The starting design is a 78-residue helical minibinder that lays its second and third helices against the target, a minor tail protein (possibly one domain of it).

Target sequence: MIMINPSNVADFHAAGEGTYWWHDSATDAYLVTDTFDPPTTDSVYLMPWDGPWFAQWGENWAAAADQLNSVIARQEEEPTDG

Starting binder: SPSEEALEKEKERLRKLIEQIKEEIKKNPKYKKAIEKTLKRAERLIETAEDPDIEIFLAEGALEPILKMLRRANAAQA

Backbone model:
Amino acid sequence: MIMINPSNVADFHAAGEGTYWWHDSATDAYLVTDTFDPPTTDSVYLMPWDGPWFAQWGENWAAAADQLNSVIARQEEEPTDG
Amino acid sequence: SPSEEALEKEKERLRKLIEQIKEEIKKNPKYKKAIEKTLKRAERLIETAEDPDIEIFLAEGALEPILKMLRRANAAQA
């Protein structure tokens, strides 16, 4: 289950432009790469490093993590059948 | 500030972006496994969006770099 901490966001921000963010569901680790290749077999792509996205938070990585967790947790549930 | 009309316009733009990504995957299917969960998540965000500033932003932030990367990879194969 994806549960992003503020330090995960800060680490990704520090990695810089041209990097990509992944979550390894097997180890519950957050990984950053400089190519668009999954770093592990169970990696699920999260988002790219995006300057404007980071800028909106003013280094409030707790707020950024809360937003990501709110949206992502909702999407980990399967859709209901129609 | 976005209106309901602007939200639907952004959703439609993102749906077209997803279609472009799917077409690029056909040209180089080795990336399909790497992005298919992310692509499915973006589709869910677009369809279920209740907070357009969060859900649409996250979907867009994921999709545009995927398309850019696929186009670069496909151009290198040509």
């Amino acid at each position: 289950m994806i549960m992003i901490n503020p330090s995960n966001v800060a680490d990704f921000h520090a990695a810089g432009e041209g990097t990509y963010w992944w979550h390894d569901s097997a180890t519950d680790a957050y990984l950053v790469t400089d190519t668009f290749d999954p770093p592990t077999t169970d990696s699920v792509y999260l988002m790219p490093w995006d300057g404007p996205w980071f800028a909106q938070w003013g280094e409030n990585w707790a707020a950024a993590a809360d937003q990501l967790n709110s949206v992502i947790a909702r999407q980990e549930e399967e859709p209901t059948d129609g | 500030s976005p209106s309901e009309e602007a939200l639907e316009k952004e959703k439609e733009r993102l749906r077209k972006l997803i279609e472009q990504i799917k077409e690029e995957i056909k040209k180089n299917p080795k990336y399909k496994k790497a992005i298919e969960k992310t692509l499915k998540r973006a589709e869910r965000l677009i369809e279920t969006a209740e907070d357009p500033d969060i859900e649409i932003f996250l979907a867009e932030g994921a999709l545009e770099p995927i398309l850019k990367m696929l186009r670069r990879a496909n151009a290198a194969q040509a």

Binder helix 2 runs along a target strand, where binder T38 and R41 hydrogen-bond to the backbone of target Y45. Helix 3 covers the target's F36, Y45 and P48 and reaches its helical residues Q67, V71 and R74. Every structure and every verdict on binding here comes from computation, with nothing measured. Each variant is built on, and judged against, the best design so far: the incumbent.

## Variant 1

Binder A34 rests on target P38 and F57 on target W53, while K33 and E50 graze the surface. What does K33R+A34G+E50D+F57T do?

Prediction: Modelled affinity decreases, and no reliable pose emerges. Losing an aromatic ring or putting glycine in a helix could be responsible.

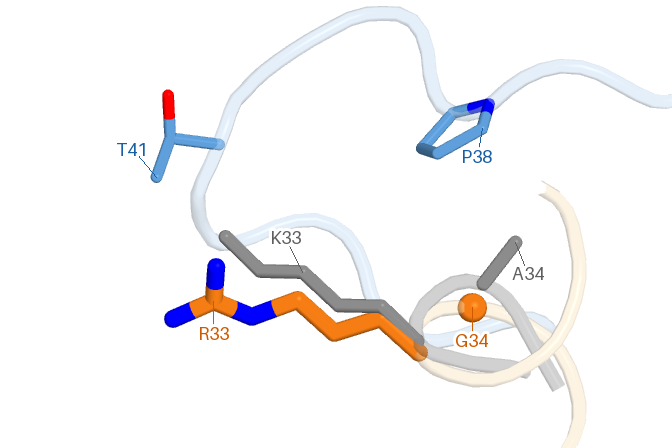
A34G and K33R laid onto the earlier pose near target P38 and T41, with old side chains gray, new ones orange and target residues blue. Each close-up shows one of several predicted models, with close polar atoms joined by dashes; the discussion ignores those that don't recur across predictions.

## Variant 2

Binder E55 pairs with target R74, while I66 and M69 share target F36. How does shortening all three, E55D+I66V+M69G, fare?

Prediction: Computed affinity is essentially unchanged, so the incumbent stays. D55 keeps the salt bridge and V66 the aromatic contacts, perhaps enough to tolerate G69's faint contact.

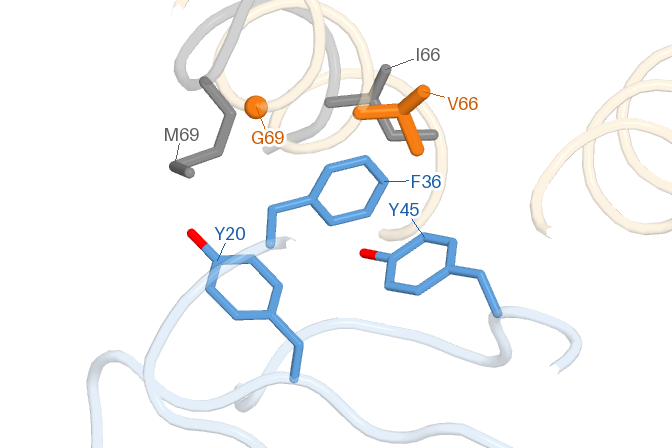
I66V and M69G beside target Y20, F36 and Y45.

## Variant 3

Binder I54 meets target Q67, and I66 lies against target F36 and Y45. What follows from I54M+I66W?

Prediction: The variant underperforms in silico and cannot be placed confidently. Tryptophan may be too bulky here, though its effect is not isolated.

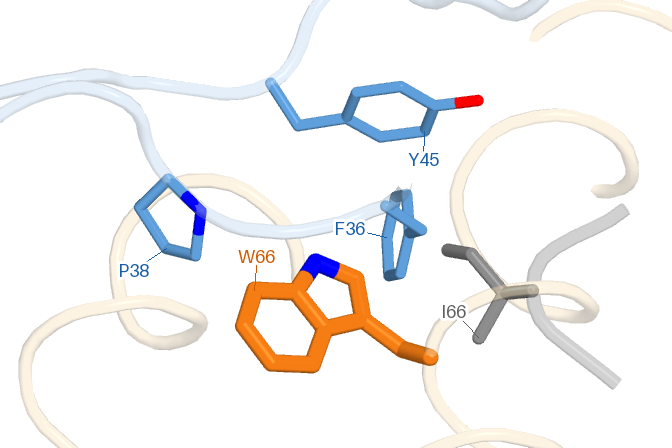
I66W with target F36, P38 and Y45.

## Variant 4

Binder A34, I54 and M69 touch target P38, Q67 and the Y20/F36 pair, respectively. What about A34Y+I54T+M69W?

Prediction: Modelled affinity holds level, and nothing is carried forward. Y34 reaches target T41, and T54 and W69 add hydrogen bonds, but the binder shifts and loses packing elsewhere, possibly cancelling the gains.

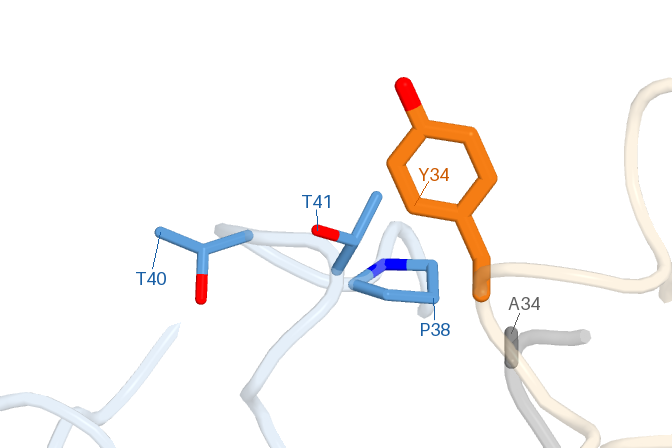
A34Y with target P38, T40 and T41.

## Variant 5

Binder G61 only brushes target P48, and I66 contacts target F36 and Y45. How much does G61S+I66L matter?

Prediction: Computed affinity increases greatly, making this the incumbent. S61 sits against target P48 and L66 keeps target F36. In the shifted pose, binder F57 gains target M47 and P48, and A62 gains target Y45. Serine may steady the helix while leucine lets it seat better, but neither earns the credit alone.

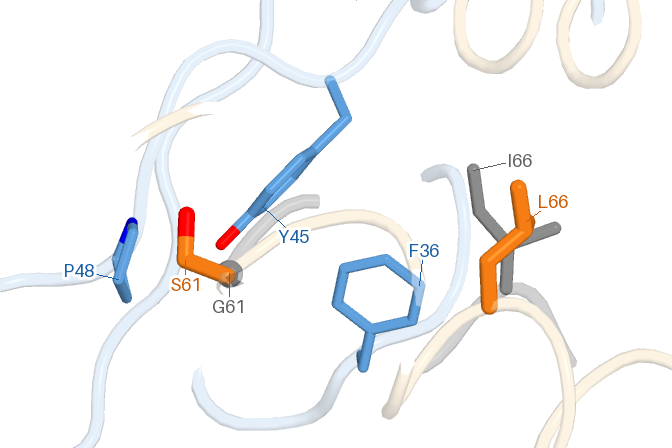
I66L and G61S with target F36, Y45 and P48, the old binder laid onto the new pose.

## Variant 6

Binder R44 now leans on target Q75, and S61 on target P48. What happens with two aromatics, R44Y+S61W?

Prediction: Expected affinity is lower. Y44 spreads over target R74, Q75 and E78, and W61 reaches target D50 and W53, but binder T38's packing and R41's hydrogen bond to target Y45 disappear. The added bulk may lever the binder away from the strand.

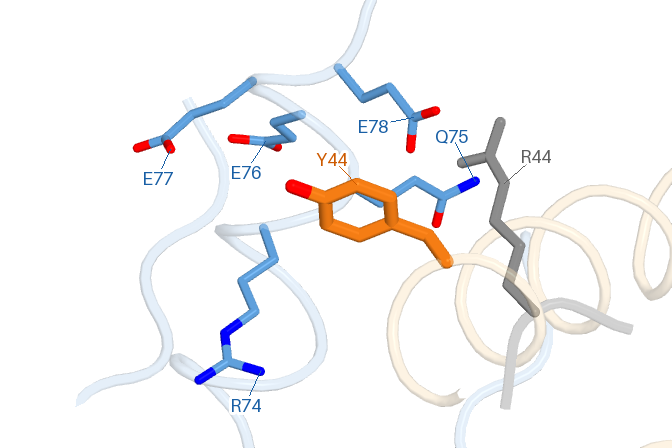
R44Y beside target R74 through E78.

## Variant 7

Binder S61 and L66 lie on target P48 and F36, respectively. How does the target respond to S61E+L66E?

Prediction: Modelled affinity decreases sharply, with no dependable pose. Burying carboxylates against nonpolar rings is probably costly, and nearby target D50 may add repulsion.

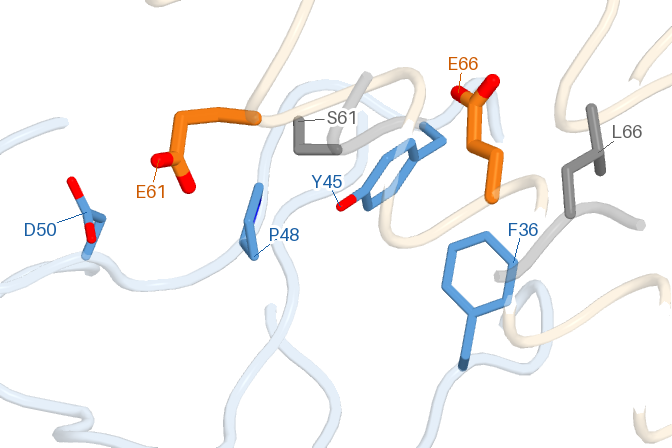
S61E and L66E with target F36, Y45, P48 and D50.

## Variant 8

Binder K40 has no lasting contact, R44 touches target Q75, and E55 touches target V71. Where does K40Y+R44Y+E55Q lead?

Prediction: It underperforms the incumbent in silico. Y44 finds target R74, but Y40 and Q55 hold nothing steadily. The pose moves and binder F57 leaves target P48 and D50, which may account for the loss.

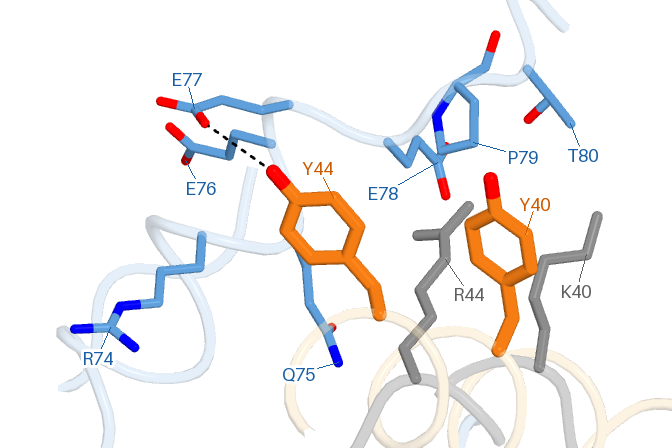
R44Y and K40Y near target R74 through T80.

## Variant 9

Binder K37, L45, L58 and A62 contact target V44, Q75, M47 and Y45, in that order. What comes of K37T+L45F+L58G+A62G?

Prediction: Computed affinity is far lower. T37 retains target V44, but F45 scarcely reaches target Q75 and both glycines lose contact. Two glycines likely loosen helix 3 as well as stripping its nonpolar face.

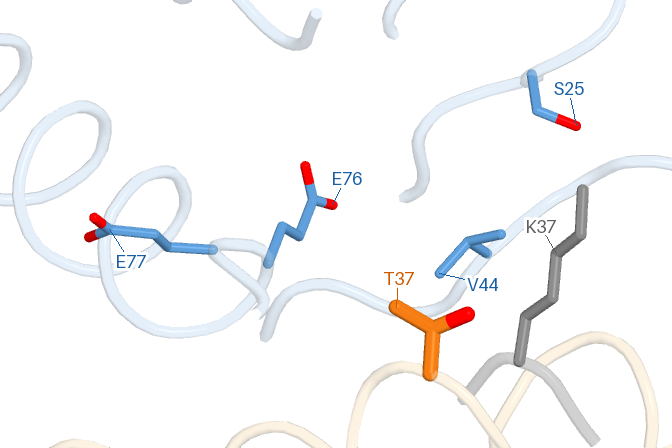
K37T with target S25, V44, E76 and E77.

## Variant 10

Binder L45 meets target Q75 through packing and a backbone hydrogen bond, and A62 touches target Y45. Does L45V+A62I change things?

Prediction: It ties in silico, and the incumbent remains. V45 moves to target V71 and I62 to target M47, which binder F57 gives up. One set of nonpolar contacts seems to substitute for another.

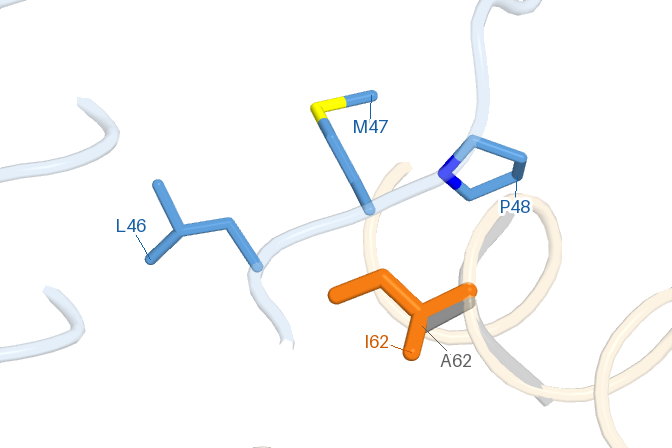
A62I with target L46, M47 and P48, the old binder laid onto the new pose.

## Variant 11

Binder Y31 covers the target's P38 loop, R41 bonds to target Y45, I54 touches target Q67 and V71, and P65 meets target F36. How does Y31M+R41K+I54L+P65Q compare?

Prediction: Expected affinity is about equal, so the replacements are dropped. M31 disengages, K41 bonds to target Q75 instead, L54 keeps its partners and Q65 adds target Y20. A new salt bridge from binder E50 to target R74 may help offset the losses.

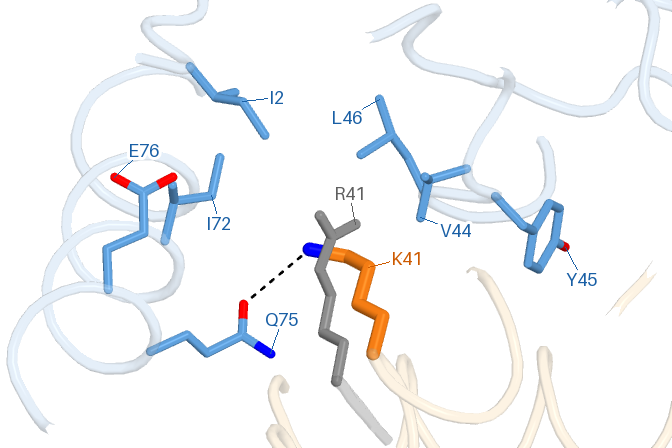
R41K with target residues including V44, Y45 and Q75.

## Variant 12

Binder F57 lies over target M47, P48 and D50, and L66 against target F36. What is the effect of F57W+L66V?

Prediction: Modelled affinity decreases steeply. Yet both positions keep their partners, and W57 adds target W53. The contacts do not explain this result.

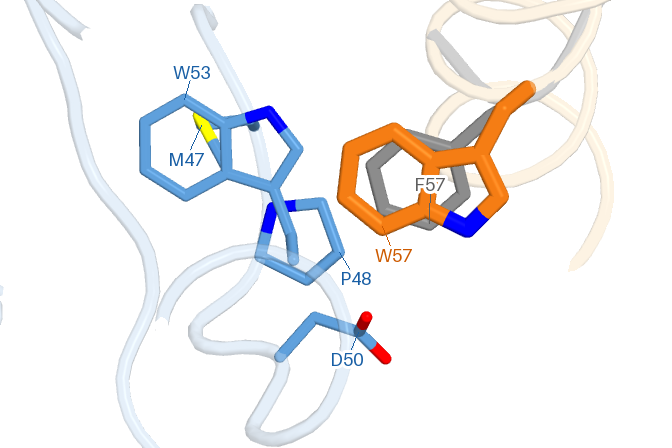
F57W with target M47, P48, D50 and W53.

## Variant 13

Binder Y31 touches the target's P38 loop, K37 touches target V44, and T38 and R41 bond to the target Y45 backbone. What does Y31T+K37Y+T38Q+R41F yield?

Prediction: The variant underperforms badly in silico, leaving no trustworthy pose. Replacing both hydrogen-bonding side chains together may remove the anchor on the strand.

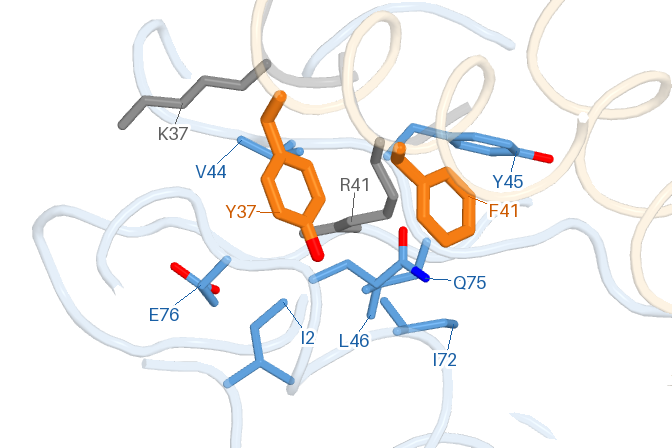
R41F and K37Y laid onto the earlier pose, near target V44, Y45, L46 and Q75.

## Variant 14

Binder K40 lacks a steady partner, R44 meets target Q75, and M69 covers target F36 and P38. How does K40Y+R44K+M69T do?

Prediction: Computed affinity is much lower. Y40 reaches target P79, K44 skims target E77, and T69 touches target Y20 and F36. The shifted binder loses packing on target Y45, P48 and Q67, plausibly a poor exchange.

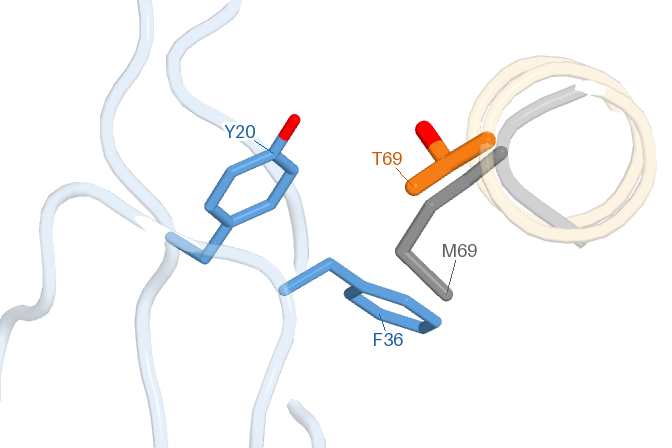
M69T with target Y20 and F36, the old binder laid onto the new pose.

## Variant 15

Binder A34 lightly touches target T41 through V44, L58 rests on target M47, and P65 on target F36. What results from A34I+L58M+P65N?

Prediction: It outperforms the incumbent by a wide margin in silico and replaces it. I34 engages target P38, M58 grazes target L46, L68 and V71, and N65 keeps target F36. Binder I54 gains target L68, and S61 hydrogen-bonds to target Y45. Filling space by the loop and removing a proline from helix 3 may both contribute.

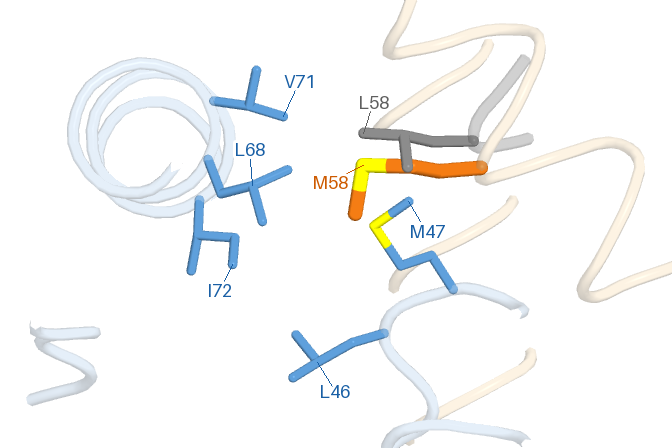
L58M with target L46, M47, L68, V71 and I72.

## Variant 16

Binder R41 touches target V44 and bonds to target Y45, M69 meets target F36, and binder K9 and Q77 make no steady contact. What about K9R+R41F+M69Y+Q77A?

Prediction: Modelled affinity increases, and all four replacements are kept. F41 trades the hydrogen bond for packing against target V44, L46 and Q75, while Y69 spans target F36, D37 and P38. R9 and A77 remain unengaged, so the rings are the likelier contributors. R41F also appears in variant 13; retaining binder T38 may be part of the difference.

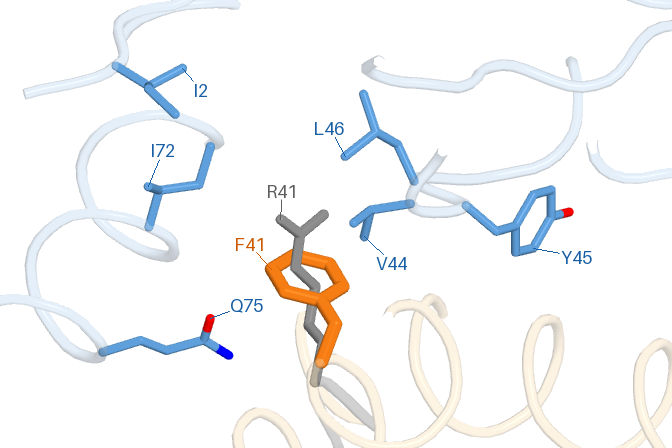
R41F with target I2, V44, Y45, L46, I72 and Q75.

## What the target favors

Variant 16 is the best overall, combining the replacements of variants 5, 15 and 16. Its interface is confidently modelled, and its predicted affinity is far higher than the starting design's.

Final binder: SPSEEALEREKERLRKLIEQIKEEIKKNPKYKKIIEKTLKFAERLIETAEDPDIEIFMAESALENLLKYLRRANAAAA

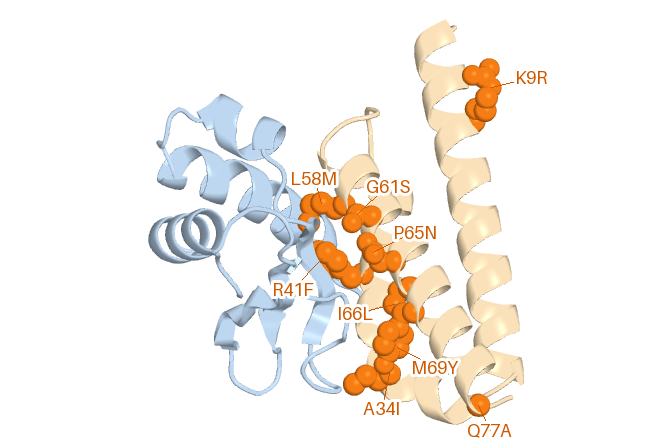
The final complex, with the target pale blue, the binder pale orange and side chains that differ from the start as orange spheres.

The predictions favor a largely nonpolar face held by a few polar anchors: binder T38 and S61 hydrogen-bond to target Y45, while binder K37 and E55 form salt bridges with target D42 and R74. For the target's F36 to P38 loop, they favor aliphatic I34 and L66 and aromatic Y69, with N65 alongside. Along the target's V44 to P48 strand, they favor phenylalanine at binder positions 41 and 57, flexible M58, and compact residues at 61 and 62, although isoleucine is tolerated at 62. Binder I54 supplies aliphatic packing on the target helix.

Because the replacements come in groups, these assignments are inferences. With that caution, the predictions disfavor glutamate at binder 61 and 66, tryptophan at 57, 61 or 66, paired glycines at 58 and 62, tyrosine at 44, and giving up both backbone hydrogen bonds to target Y45 at once.